Shaping a minibinder for a Ponticaulis SMI1/KNR4 family protein

A phenylalanine sits on a helix of the SMI1/KNR4 family protein from Ponticaulis, offering its aromatic ring in a site that also holds charged and polar side chains. That protein is our target, and this is its sequence: MSQNEKYLAQCEPASEPQIRELETTIGFNLPPAYRTFLQTVNGFAIREKYSEPFRVPAYDKDFLLNQFYALSEEHRFLDIYETRDSLLASVPNWLLPIADWSGAEPTYLLDLRPEKSGAIYAQIIDDYPYNANPPFTPEEMWPDKAPDDVSEAHLEELETYWYICEDINALLRLARVAL

We begin with this 94-residue minibinder: MFKFEFNDEGNILIIRASIVPVEDEEDKRRGKRKIRVLVFLINDDGSSEDYEFFFSTRNPKFVKALKEILEELGRDKLVELAKSGKLSEALAEV

Modelled complex:
């Protein structure tokens, strides 16, 4: 991997202690495919000109993705912790941000619940269609619910969450990322 | 979180904005929100600089206002303001 013009940034694989620390911090064990991704590849950023939009069969729209977050102190703009902390007010604790388009939306979110096996959603809040700023805190989004009581159906009703695929390996295939 | 980016072939400005807890009791009474802004300046070699700023606003449409101001200022001015510590001032009217 010494040469690959398509990469703006690449991180070293994450260590087992780094991954265990993440799991302790978020309060969930990582889905196995995502755990393997961090251990073998970790995050990276691909230059936009080498990234092409992809389609999900269920939708008539293009999706953009060119960077995956990382357990790394070298590339702070890819830091999983910083990205998660920025979203804590707007997502339930069972979703982990894992990827995006050059720091913009969509933001790709990993379902941490064991029974979901690492399902991936895309979040696009900036284009909320109904003449209002989208809510940015759980209190604003669901004034009658605690943040962690927000269900998948509530997220889908907001039209800002899009189911994409079953796990990170499927996401990498959709985005045509060769590891 | 609100995300915004400027991309100039290999040089990227990423701006992330999020709502954080309000600590000032007067601001709480006034219904103000505290906004944390992170700016990443990413060089063509993947190295980066980052800057953190805060501002407060009562504007219920601050995301739209923020996007409009960021687009009006443009990349070069935003870099200048971030590096000089004046970005909070520039965003005071959001």

Every structure we discuss, and every effect on binding, is predicted by computation rather than measured.

The phenylalanine is the target's F77, and F40 and I42 on the binder's third strand lie against it. The binder's first two strands meet the target loop carrying S102 and G103. We compare each mutant with the current lead, which at first is the starting design.

What does I42->T do to the binder's affinity for the target? It lowers the predicted affinity sharply. The isoleucine rests against the target's L8 and F77, whereas the threonine mutant cannot be placed on the target with confidence. A smaller, more polar side chain probably covers that hydrophobic patch poorly, so we keep I42.

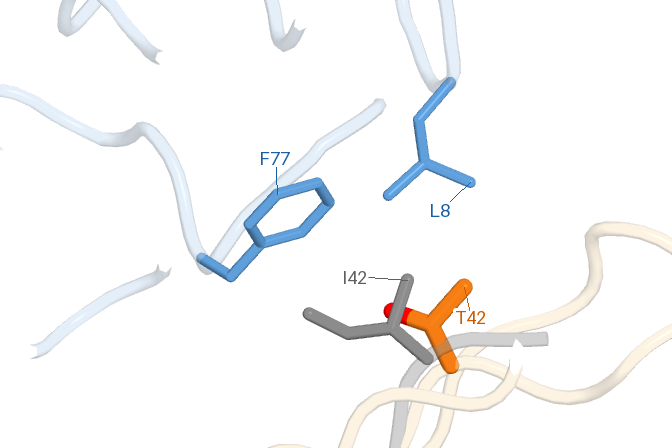
I42->T laid onto the earlier design's pose, with the old side chain gray, the new one orange, and target residues L8 and F77 blue. The close-ups each come from a single predicted structure, whose polar contacts are dashed; some don't hold up in repeat predictions, and the text doesn't count them.

Can you work out how E5->R affects recognition of the target? Predicted recognition improves. On the binder's first strand, the glutamate touches the target's S102 but sits near the like charge of its E48. Arginine forms a salt bridge with E48 and lies against the target's W101, S102 and A104. Turning repulsion into attraction seems to outweigh two losses, the salt bridge from binder R16 to target D100 and the backbone hydrogen bond from binder G46 to target H75. This mutant becomes the current lead.

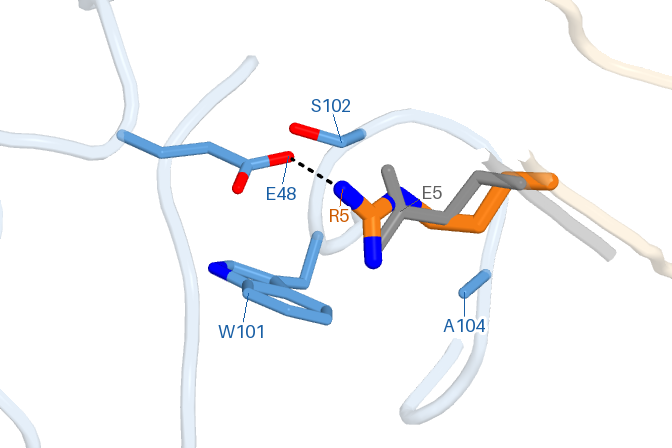
E5->R beside target residues E48, W101, S102 and A104.

Does S48->V strengthen binding? No, predicted binding gets far weaker. The serine, on the binder's fourth strand, only grazes the target's F77, and with valine no reliable bound arrangement emerges. So faint a contact does not explain so large a loss. Serine stays.

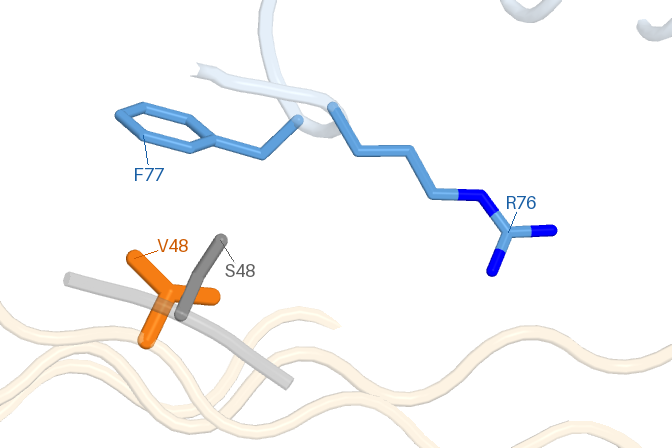
S48->V beside target residues R76 and F77.

What does I19->L/L66->V do to affinity? Nothing meaningful, by prediction. On the binder's second strand, leucine leans on the target's F136 as isoleucine does, suggesting that either hydrophobic shape suits the ring. Position 66, in the second helix, has no lasting target contact before or after. Neither change is kept.

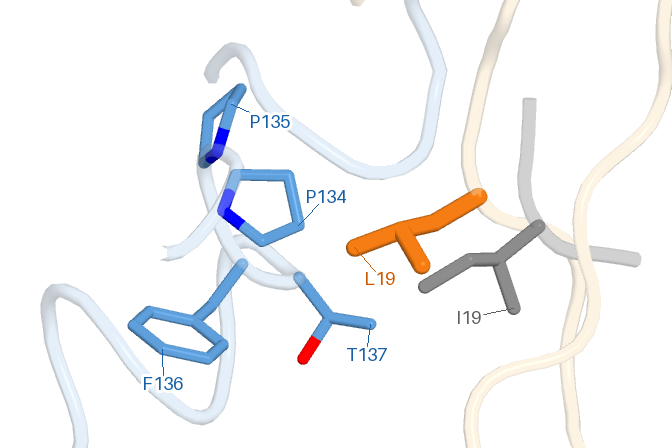
I19->L with target residues P134, P135, F136 and T137.

How well does the binder recognise the target after A17->V? Predicted recognition looks essentially the same. Neither side chain at this second-strand position engages the target steadily. Elsewhere, binder F2 gains a contact with target I125 while binder I42 loses its contact with target L8. The current lead stands.

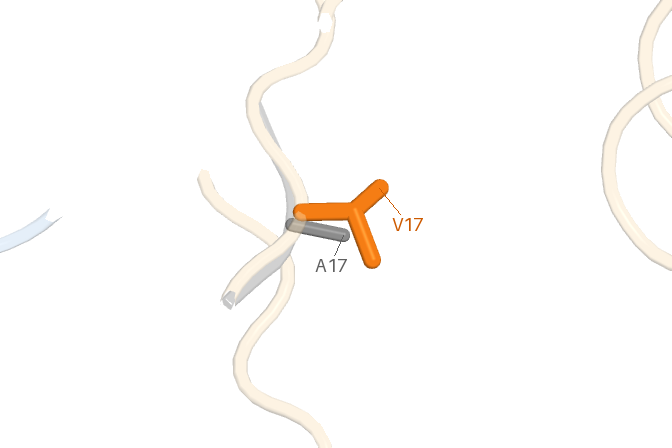
A17->V, with no target residue close enough to be drawn.

Does L66->V on its own strengthen binding? No, computed binding stays about the same. Again neither residue holds on to the target, and the helix appears to tolerate the smaller one. We keep leucine.

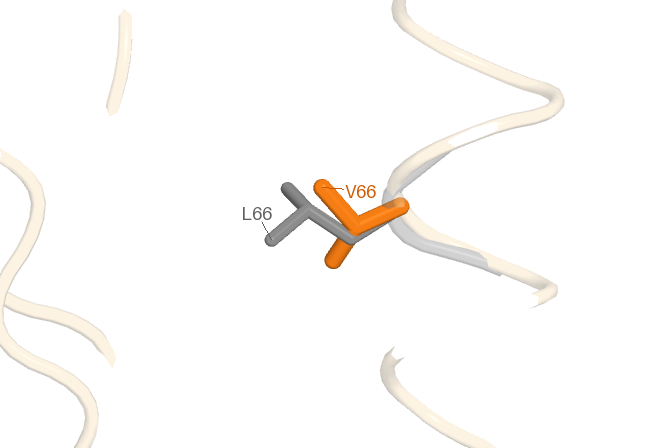
L66->V, with no target residue near enough to show.

What happens to affinity with N7->H? Predicted affinity holds steady. The asparagine, on the binder's first strand, hydrogen-bonds to the target's E48, which histidine merely brushes. That bond may be worth little, as often happens where water can take its place. The change is not adopted.

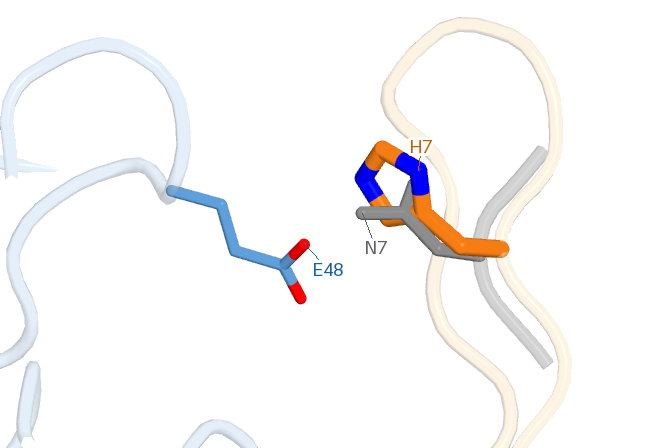
N7->H beside target residue E48.

What would you expect M1->T/G46->H to do to recognition? Modelled recognition suffers. At the binder's N-terminus, threonine retains methionine's contacts with the target's S86 and L87 and adds a hydrogen bond to the S86 backbone. On the fourth strand, glycine skims the target's L8, H75 and F77, while histidine presses against L8 and hydrogen-bonds to its backbone and to target R47.

Meanwhile, binder R36 comes near the like charge of target R76, and binder S18 loses touch with target S86. These costs may outweigh the new bonds, though we cannot blame either change alone. Both are dropped.

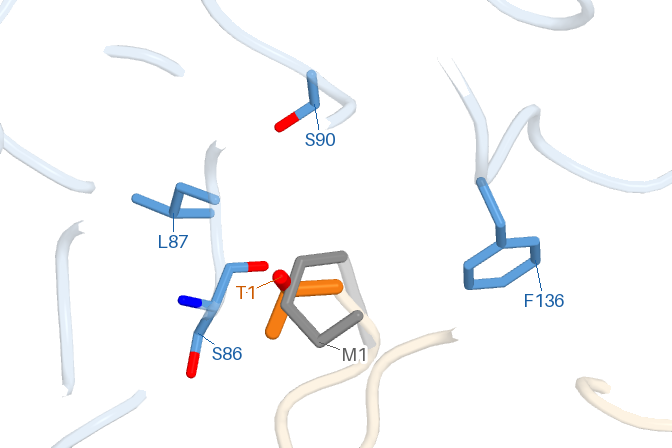
M1->T with target residues S86, L87, S90 and F136.

Does I14->Q strengthen binding? Yes, it strengthens predicted binding. The isoleucine on the binder's second strand lies against the target's S102 and G103, but its side chain cannot form hydrogen bonds. Glutamine preserves those contacts and hydrogen-bonds to the target's Q67 and the S102 backbone, so its amide probably suits this polar surface better. Binder K3 also settles against target D100, and binder R16 gains a hydrogen bond to target T83. The current lead now carries R5 and Q14.

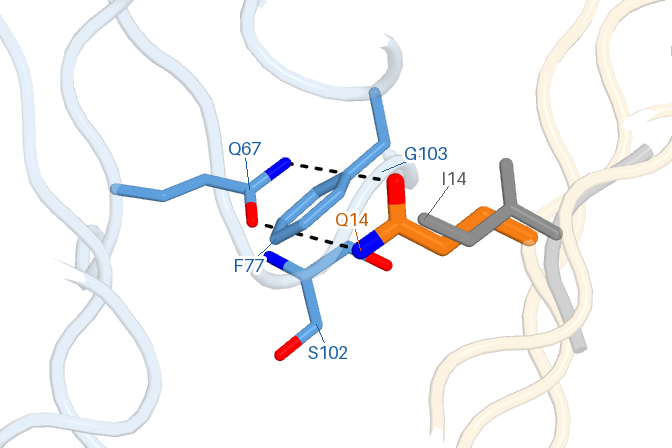
I14->Q among target residues Q67, F77, S102 and G103.

Can you tell what E71->D means for recognition? It looks essentially unchanged in the prediction. Neither acid, in the binder's second helix, makes a persistent target contact. The backbone hydrogen bond from binder M1 to target S90 disappears, as does the close fit of binder K3 against target D100, with no evident cost. We stay with glutamate.

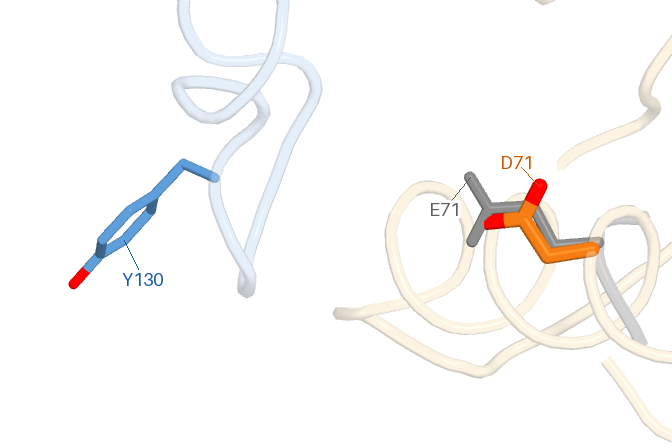
E71->D near target residue Y130.

What does I42->M/S48->W do to affinity? It lowers the computed affinity. Methionine still meets the target's L8 and F77, and tryptophan spreads over the target's H75, R76 and F77, where serine makes only glancing contact. Binder I12 gains contacts with target E48 and S102, and binder R16 with F77, but the hydrogen bonds from binder M1 to target S90 and from R16 to target T83 are lost. The added bulk may shift how the sheet sits, although the two changes cannot be judged separately. We keep neither.

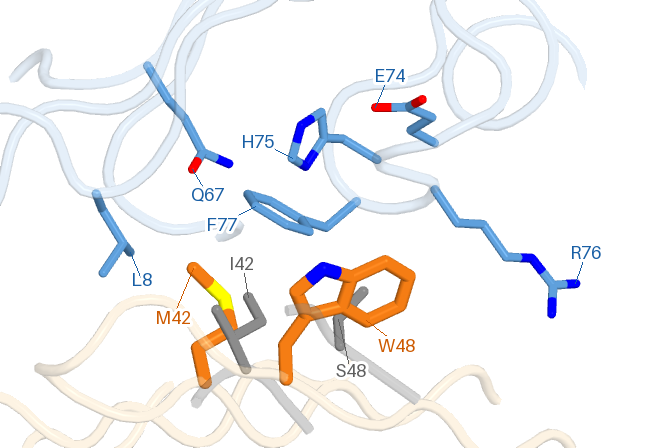
I42->M/S48->W with target residues including L8, H75, R76 and F77.

How does recognition respond to R5->K/R75->F? It is predicted to improve. Like arginine, lysine forms a salt bridge with the target's E48 and touches its S102 and A104. It also reaches target W101, which arginine does not in the current lead, and binder D50 now rests against target R76. Binder position 75, in the third helix, has no stable target contact with either side chain. Lysine may fit better, or phenylalanine may help the binder's fold, but neither is tested alone. Both join Q14 in the current lead.

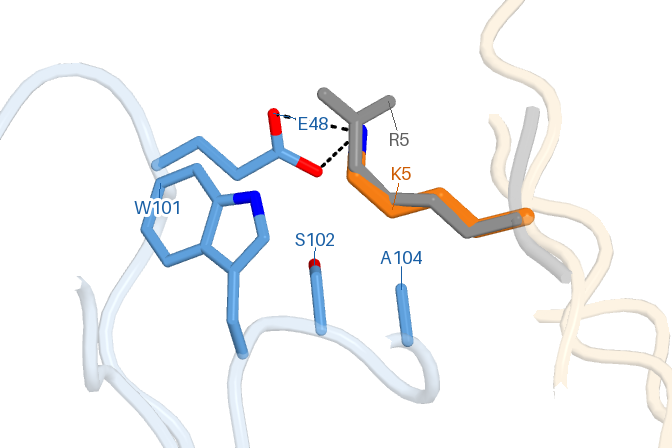
R5->K beside target residues E48, W101, S102 and A104.

Does S48->V strengthen binding in this new background? No, predicted binding gets weaker. This time the mutant has a bound arrangement we can inspect. Valine touches the target's F77, as serine now does, but binder D50 no longer nestles against target R76. Perhaps anything larger than serine disturbs this strand's fit, which would agree with the earlier valine and tryptophan mutants. Serine stays again.

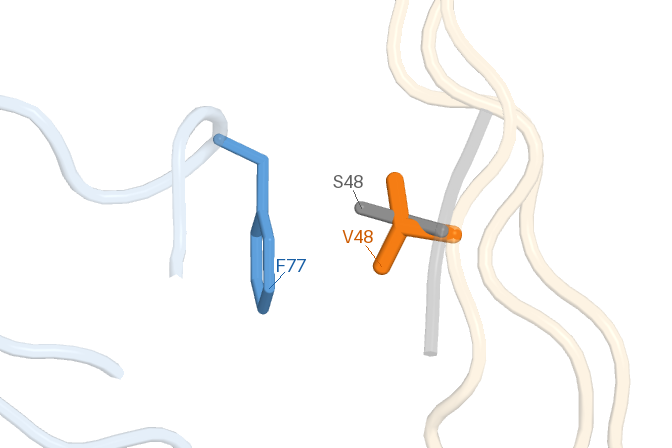
S48->V beside target residue F77.

What does F40->Y do to affinity? Nothing meaningful is predicted. Either ring lies against the target's R76 and F77, and the added hydroxyl finds no evident partner. A new contact between binder F62 and target P134 brings no clear benefit, so phenylalanine remains.

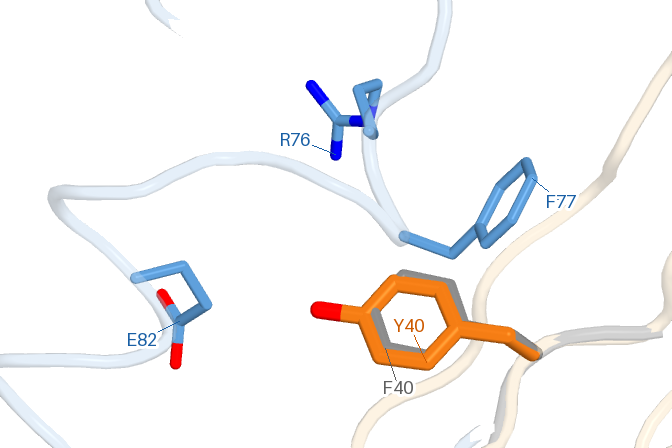
F40->Y with target residues R76, F77 and E82.

Could you say how K67->A affects recognition? Modelled recognition is essentially the same. The lysine, in the binder's second helix, forms a salt bridge with the target's D127, while alanine has no steady partner. That bridge apparently contributes little, and the current lead is unchanged.

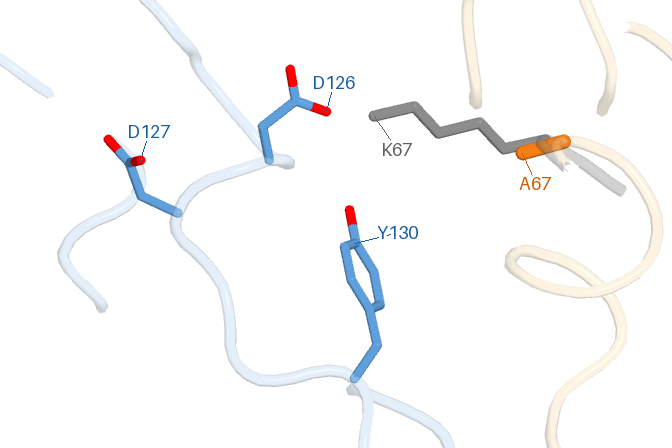
K67->A near target residues D126, D127 and Y130.

The best design therefore carries E5->K/I14->Q/R75->F. It is predicted to bind far better than the starting design, with a confidently modelled interface, and its sequence is: MFKFKFNDEGNILQIRASIVPVEDEEDKRRGKRKIRVLVFLINDDGSSEDYEFFFSTRNPKFVKALKEILEELGFDKLVELAKSGKLSEALAEV

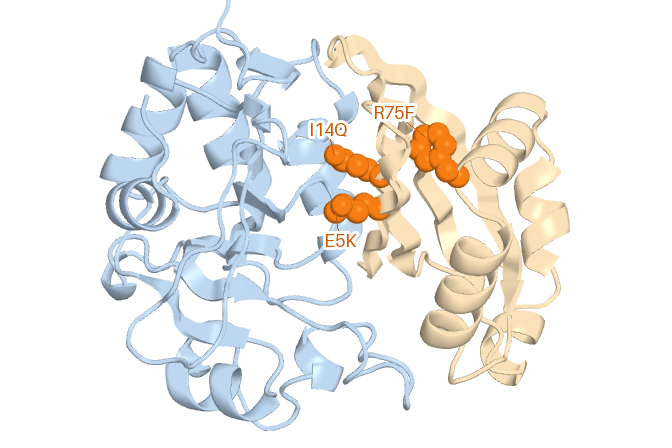
The whole final complex, with the target pale blue, the binder pale orange, and the side chains changed by E5->K/I14->Q/R75->F as orange spheres.

So what does this target want from a binder? The predictions favor a positive side chain at binder position 5, facing target E48, and a glutamine at 14 that hydrogen-bonds to target Q67 and the S102 backbone. Around the target's F77, they favor isoleucine at binder position 42 and a small serine at 48, and accept either phenylalanine or tyrosine at 40. Binder K3, R36, D44 and D50 pair with target D100, E82, R47 and R76 respectively, though no mutant tests them. The value of binder F75 by itself is also unknown.

The predictions argue against an acid at binder position 5, threonine at 42 and valine at 48, and against the pairs I42->M/S48->W and M1->T/G46->H. Both pairs add contacts yet fare worse, so judge a new contact together with what it disturbs elsewhere.